Mutating a Minibinder Against an IrrE N-terminal-like Domain Protein

The target, an IrrE N-terminal-like domain-containing protein from Candidatus Falkowbacteria, was represented by this sequence, possibly a single domain: MDYSAFKVPYLAENQIKQQADLIRNKYWDKTIPVDIEKIIEINLGLSVIPLPGLHKNFGFDAFISSDWSYVYVDNDRYFDDTHYKRVRFSLAHELGHLILHQNIYQSLQINSVEDYYRFYDSVPKDQYSYLETQANKFAGYFLVPRNILQVEFAKLKMIKSNMLIKAGLKDVDDHVLIDYMVDDLAEIFNISSHAMQICVDNLDK

The starting design was a 72-residue minibinder: MTKKRRIWKELYEEFSFIDEDNLMSVFLGMAPLNEEDLEKILNEWKSLKGEVDKLSNFERYIKVLEIISMFL

A model of the two together, with the target as the first chain:
């Protein structure tokens, strides 16, 4: 299949957030962390399938089949608790394709690892980047509800500020304070510190 | 860890004697199976350990394929 004319429609970041909030609120209570694997398996009826060698041999962390039956994940990461936070994010990313990109994926006919590799290898790089960026934004908003992040951020900011004042470090810049807070927030939402940094940076916008 | 994720982990551990390319194909072949059938495959394989430990890795791999085929 020739992917040279492949185009990803524009989605405003707020549109992506609204879709993530809609799906999360439909299938999940307001508790944190969000159980993405339960939502995929129980509520949406997809199967999460570990594949030995997916990352090692193809460089992929995960992909979703275009018939919406399976989310394939790298076997070694899926079973390694130290990597499971990244797997959770990868699952939410693939859900983003289901929610945001149904019309695009129907034309892709991705039914195997080889089908996904051919798509990845032949699609225009800028269009693949837009596709993946939209799915990454979806994953962040899905796993880290903005209203809950705002509450937890305000709580931690107050706590950390008071500790710094007691230590004689008045007037600490907010950016320094934010750096101290990211790891704590990442643990609350059960995502990586890198993914949490992106979510926190978006609060300024 | 969910029950299904634990079953997949045990299947990986039990079938790790299979080379990685063939093991990927085995896991792809099990994708249509539900949690109950996956657990039955695991339990059937475990029940045969006295017999399969005597086999070559190729013969064990063929036995894995035979067990899985009963559920497809």
């Amino acid at each position: 299949m020739d992917y040279s004319a492949f185009k990803v429609p524009y989605l405003a970041e707020n549109q992506i957030k609204q879709q993530a909030d809609l799906i999360r609120n439909k299938y999940w209570d307001k508790t944190i962390p969000v159980d993405i694997e339960k939502i995929i398996e129980i509520n949406l009826g997809l199967s999460v399938i570990p594949l030995p060698g997916l990352h090692k041999n193809f460089g992929f962390d995960a992909f979703i089949s275009s018939d919406w039956s399976y989310v394939y994940v790298d076997n070694d990461r899926y079973f390694d608790d130290t990597h499971y936070k990244r797997v959770r994010f990868s699952l939410a990313h693939e859900l983003g394709h289901l929610i945001l990109h149904q019309n695009i994926y129907q034309s892709l006919q991705i039914n195997s690892v080889e089908d996904y590799y051919r798509f990845y290898d032949s699609v225009p790089k800028d269009q693949y980047s837009y596709l993946e960026t939209q799915a990454n934004k979806f994953a962040g908003y899905f796993l880290v509800p903005r209203n809950i992040l705002q509450v937890e951020f305000a709580k931690l900011k107050m706590i950390k500020s008071n500790m710094l004042i007691k230590a004689g470090l008045k007037d600490v810049d907010d950016h320094v304070l934010i750096d101290y807070m990211v790891d704590d927030l990442a643990e609350i939402f059960n995502i990586s510190s890198h993914a949490m940094q992106i979510c926190v940076d978006n609060l300024d916008k | 860890m969910t029950k299904k994720r634990r079953i997949w982990k045990e299947l990986y551990e039990e079938f790790s004697f299979i080379d990685e390319d063939n093991l990927m194909s085995v896991f792809l072949g099990m994708a249509p199976l539900n949690e109950e059938d996956l657990e039955k495959i695991l339990n059937e394989w475990k029940s045969l350990k006295g017999e399969v430990d005597k086999l070559s890795n190729f013969e064990r791999y063929i036995k894995v394929l035979e067990i899985i085929s009963m559920f497809l």

The site centred on a largely nonpolar stretch of the target, I49 to G53, bordered by aromatic and charged side chains. The binder's first helix set W8 against target I49, P50 and F79, and R5 near target Y78. Its second helix gathered L23, M24, F27 and L28 along target P50 to G53. All structures and binding outcomes here were predictions, with no experimental measurements behind them.

Introducing Y12W into the starting design was predicted to lower binding. The tyrosine, in the first helix, had touched target P52, N75 and F79. Tryptophan lost P52, and the salt bridge from binder R5 to target D81 also disappeared. The larger ring may have fitted this space less well.

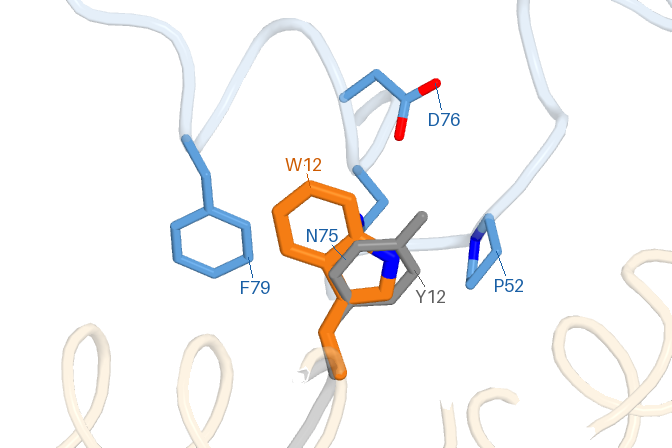
Y12W, with the old side chain gray, the new one orange, and target P52, N75, D76 and F79 blue. Only one of the repeated predictions is pictured each time, with dashes for its possible hydrogen bonds; some don't hold up in repeat predictions, and the text doesn't count them.

The modelled grip of the M24Y mutant neither tightened nor loosened appreciably. Methionine, in the second helix, had reached target L51, G53 and F58, whereas tyrosine met only L51, and binder Y12 lost target P52. The contacts did not explain why this cost so little. The starting design was retained.

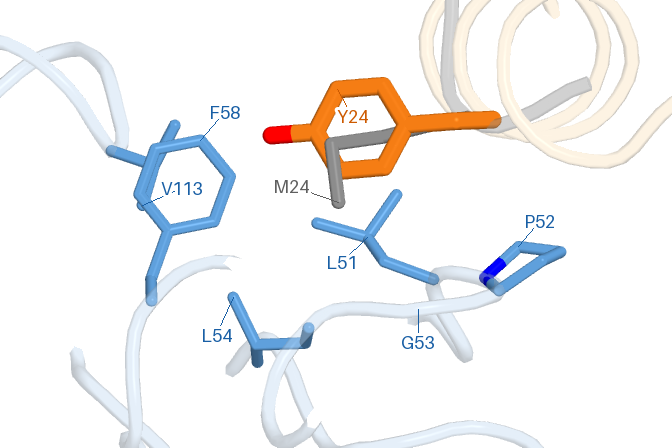
M24Y beside target L51, G53 and F58.

With R5E on the binder, predicted binding was far below that of the starting design. Arginine had formed a salt bridge with target D81 and lain against Y78 and Y84. Glutamate kept only Y78 among these partners and brought its negative charge close to target E37, making repulsion a likely cause.

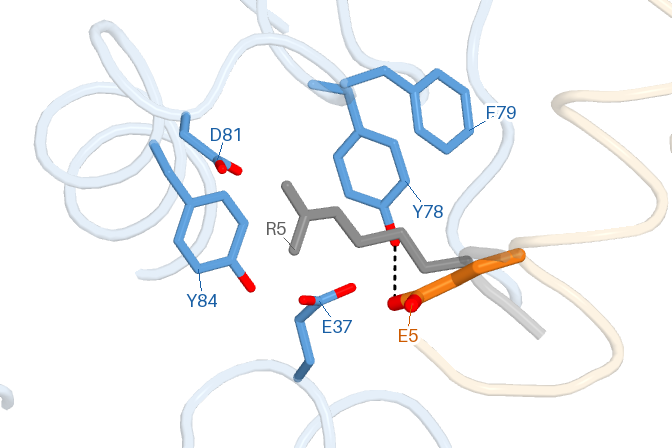
R5E among target E37, Y78, D81 and Y84.

Introducing F27W left predicted binding about the same. Phenylalanine had covered target P50 and P52. Tryptophan covered L51 and P52 and hydrogen-bonded to the P50 backbone, but binder R5, E20 and M24 lost contacts. Gains and losses may have cancelled, and the mutation was not kept.

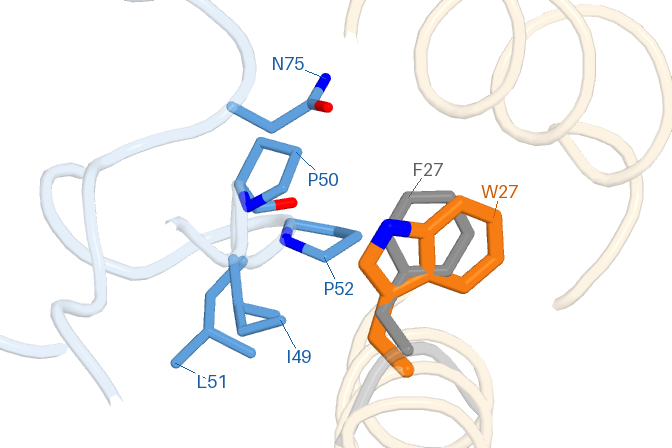
F27W with target P50, L51 and P52.

The computed grip of the D21M mutant tightened. Aspartate, in the second helix, had only grazed target N57, while methionine lay against both N57 and F58. A longer, nonpolar side chain probably extended the interface onto the aromatic ring. This mutant became the best design so far.

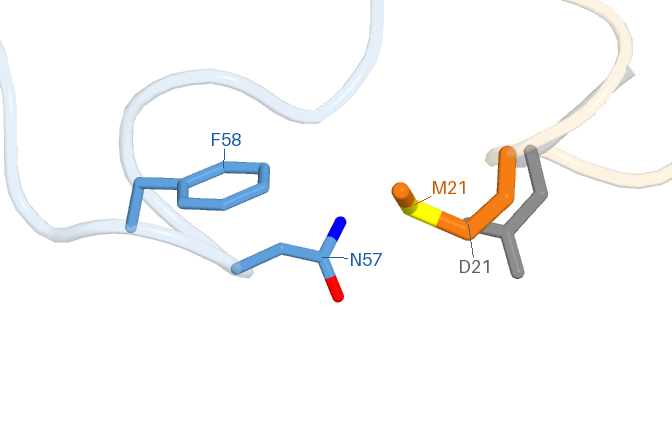
D21M beside target N57 and F58.

With W8T added to that design, predicted binding fell sharply. Tryptophan had spanned target I49, P50 and F79, and threonine no longer reached I49. Neighbouring binder residues gained hydrogen bonds but lost other contacts. The small side chain apparently could not replace the broad nonpolar face of the indole ring.

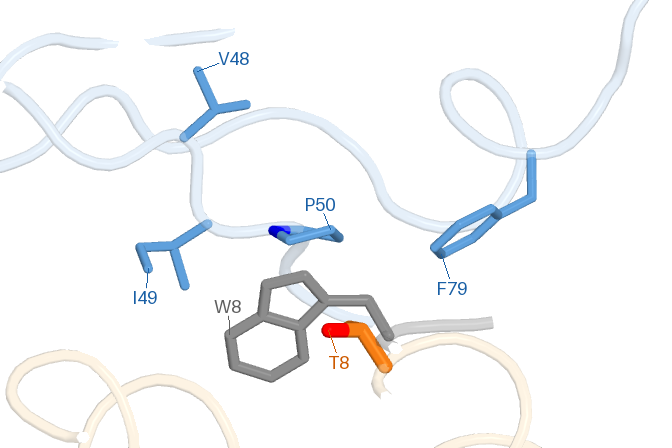
W8T with target I49, P50 and F79.

Introducing L23F was predicted to lower binding greatly. Both side chains touched target P52 from the second helix, but the surroundings shifted, with binder R5, Y12 and E20 losing target D81, F79 and G53, respectively, as other contacts formed. The bulkier ring may have changed how the helices sat.

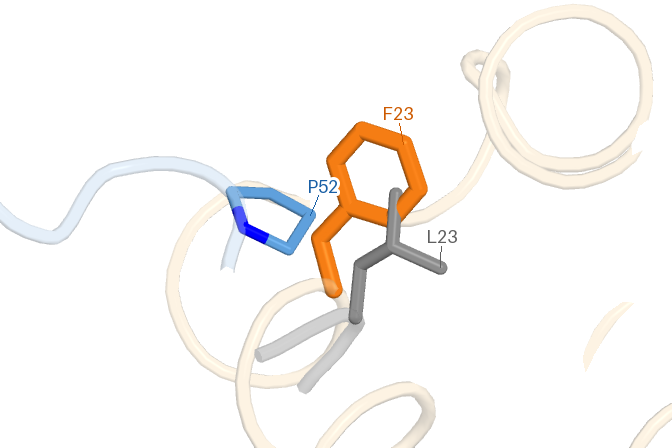
L23F beside target P52.

The modelled grip of the double mutant carrying R5W and L28F loosened greatly. Tryptophan lay against target Y78 and F79 but could not keep the salt bridge to D81. Phenylalanine retained target Y72 while trading L51 for N111 and S112, and binder K4 lost its salt bridge to target E41. The effects of the two mutations could not be separated.

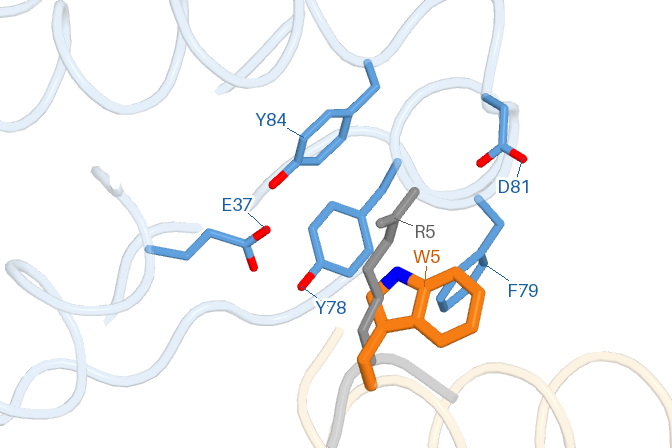
R5W among target Y78, F79, D81 and Y84.

With M24S on the binder, predicted binding was down against the best design so far. Serine hydrogen-bonded to the backbone of target P52 but gave up methionine's contacts with L51, G53 and F58. The new bond seemingly did not repay the loss of nonpolar surface.

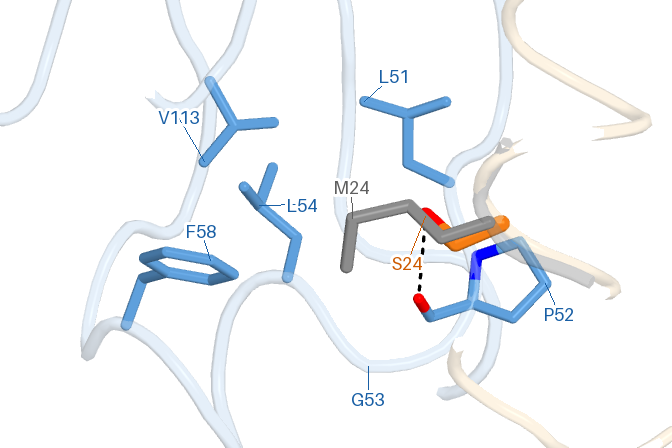
M24S with target L51, P52, G53 and F58.

Introducing R5K together with S69A was predicted to raise binding. Lysine formed a salt bridge with target E37 in place of D81, and rested on Y78 and F79 rather than Y78 and Y84. Binder K4 also gained a hydrogen bond to target S47. Binder position 69, in the fourth helix, made no lasting target contact before or after, although alanine can stabilize a helix. Neither mutation could be credited alone, and both joined D21M in the best design so far.

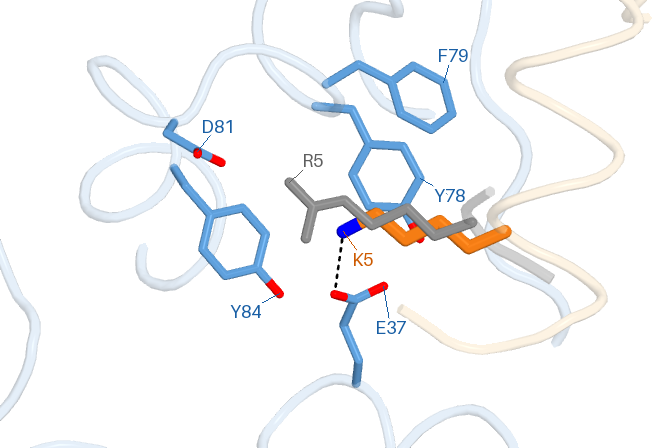
R5K among target E37, Y78, F79 and D81.

The computed grip of the mutant combining E20N and M24R loosened sharply. Asparagine, in the second helix, touched target P52 but lost glutamate's salt bridge to K56 and hydrogen bond to N57. Arginine hydrogen-bonded to target N57 and the P52 backbone, while binder M21 lost target N57 and F58. Either mutation could have contributed.

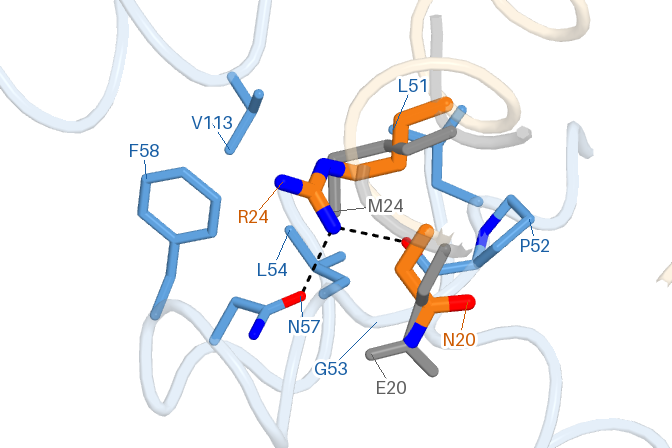
E20N and M24R with target L51, P52, N57 and F58.

With K5E on the binder, predicted binding was far below that of the best design so far. The mutant could not be placed reliably on the target, so its contacts were unknown. Lysine had paired with target E37, and reversing the charge presumably turned attraction into repulsion, consistent with R5E.

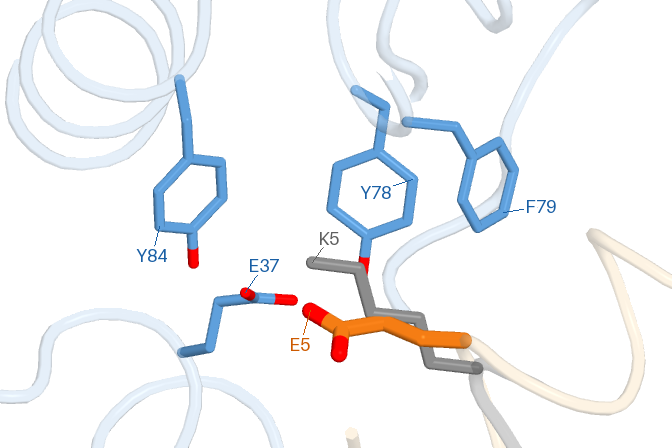
K5E laid onto the earlier design's pose, with target E37, Y78 and F79.

Introducing M24R alone was predicted to lower binding. Arginine hydrogen-bonded to the backbone of target P52 but lost G53 and F58, and binder M21 again parted from target N57 and F58. A charged group seemed ill suited to this largely nonpolar patch. The decline was smaller than with E20N included, suggesting that E20N had carried its own cost.

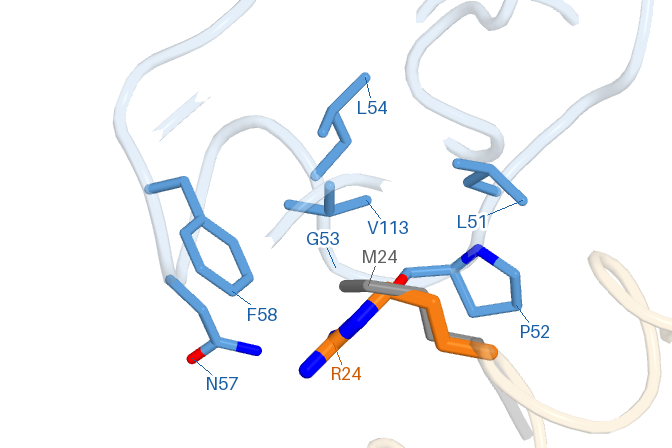
M24R beside target L51, P52, G53 and F58.

The modelled grip of the mutant carrying W8S and M24Y loosened greatly. No dependable bound arrangement emerged to show what became of tryptophan's contacts with target I49 and P50, or methionine's around L51. Since M24Y had been roughly neutral in the starting design and W8T very costly, losing the tryptophan was the likelier cause.

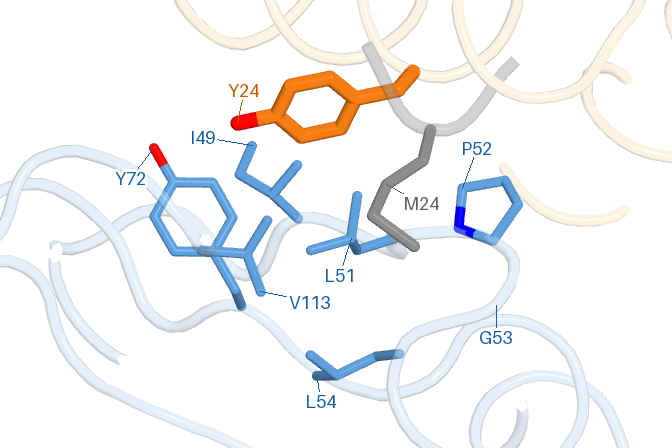
M24Y with target L51, P52, G53 and V113.

With L28P on the binder, predicted binding was down. Proline kept leucine's contacts with target L51 and Y72 but lost S112, and binder M21 lost target N57 and F58. Lacking a backbone amide hydrogen, proline may have distorted the second helix, which carried both binder residues.

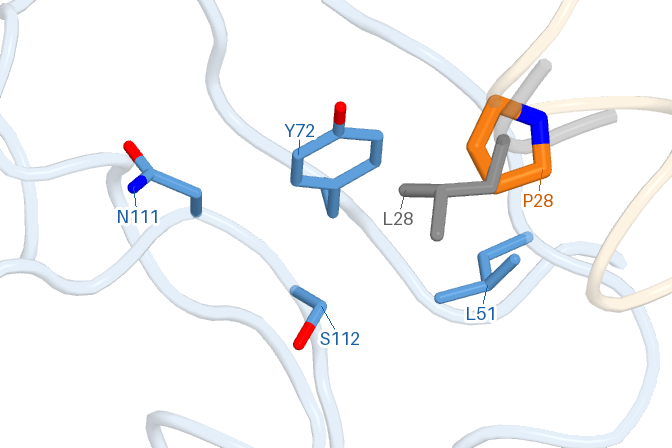
L28P among target L51, Y72 and S112.

Introducing L23Y was predicted to lower binding steeply. Tyrosine touched target P52, as leucine had. Although binder Y12 and M24 gained contacts, binder E20 lost target G53 and binder M21 lost target N57. Together with L23F, this suggested too little room for an aromatic ring.

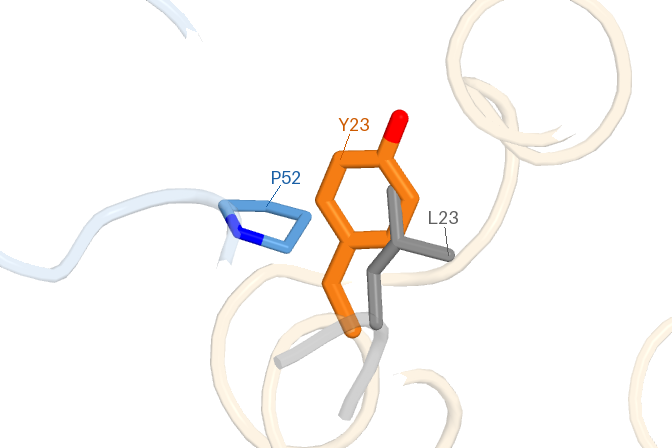
L23Y beside target P52.

The computed grip of the mutant combining K5R and Y12R loosened greatly. Binder R5 returned to target D81 at the expense of the E37 salt bridge, while binder R12 touched target F79 instead of P52 and N75. Arginine had been tolerated at position 5 earlier, which pointed toward Y12R, but that mutation was not tested alone.

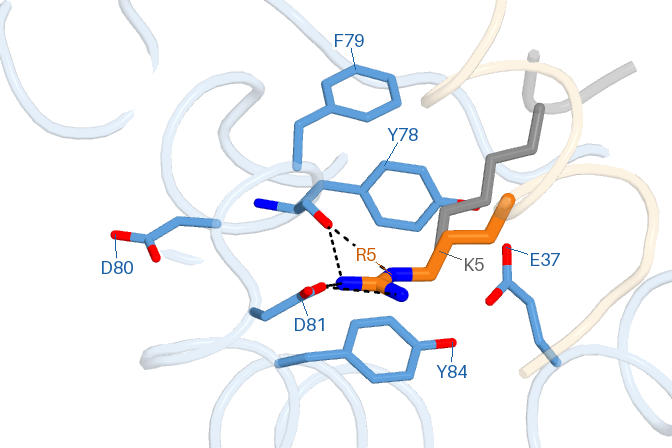
K5R among target E37, Y78, D81 and Y84.

With L28Q on the binder, predicted binding was up against the best design so far. Glutamine gave up target L51, kept Y72 and S112, and hydrogen-bonded to the backbone of V113, a residue that binder M24 now also touched. An amide probably suited this more polar edge of the site. The mutation was kept.

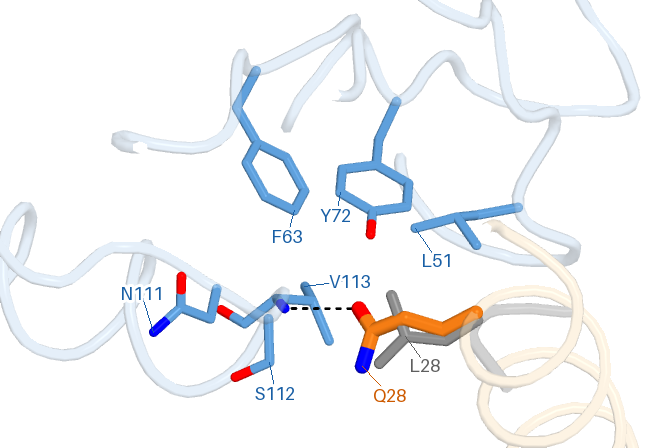
L28Q with target L51, Y72, S112 and V113.

The best design overall carried R5K, D21M, L28Q and S69A: MTKKKRIWKELYEEFSFIDEMNLMSVFQGMAPLNEEDLEKILNEWKSLKGEVDKLSNFERYIKVLEIIAMFL

It was predicted to bind far better than the starting design, and its interface was modelled with confidence.

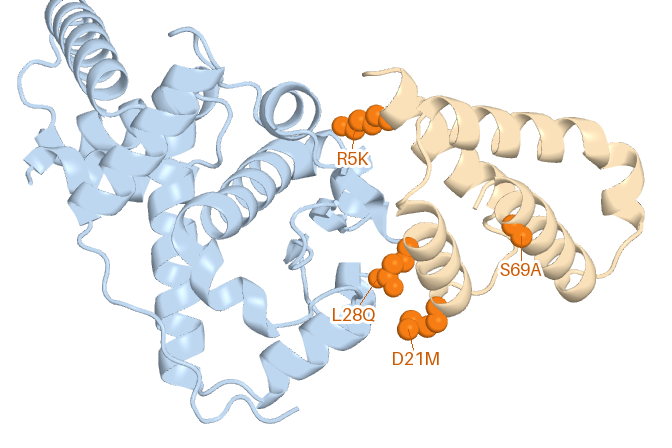
The whole final complex, with the target pale blue, the binder pale orange, and side chains that differ from the start as orange spheres.

Taken together, the predictions favored a nonpolar centre over target I49 to G53, with polar contacts around it. On the binder's first helix, this meant tryptophan at position 8 over target I49 and P50, tyrosine at 12 beside P52 and N75, and a positive side chain at 5, where lysine paired with target E37. Binder K4, never varied, paired with target E41.

On the second helix, they favored glutamate at position 20 near target K56, methionine at 21 against F58, leucine at 23 on P52, and glutamine at 28 reaching the V113 backbone. Binder position 24 suited a sizeable, largely nonpolar residue, methionine or tyrosine, and position 27 accepted phenylalanine or tryptophan. The predictions argued against a negative charge at binder position 5, a small residue at 8, tryptophan at 12, an aromatic ring at 23, serine or arginine at 24, and proline at 28.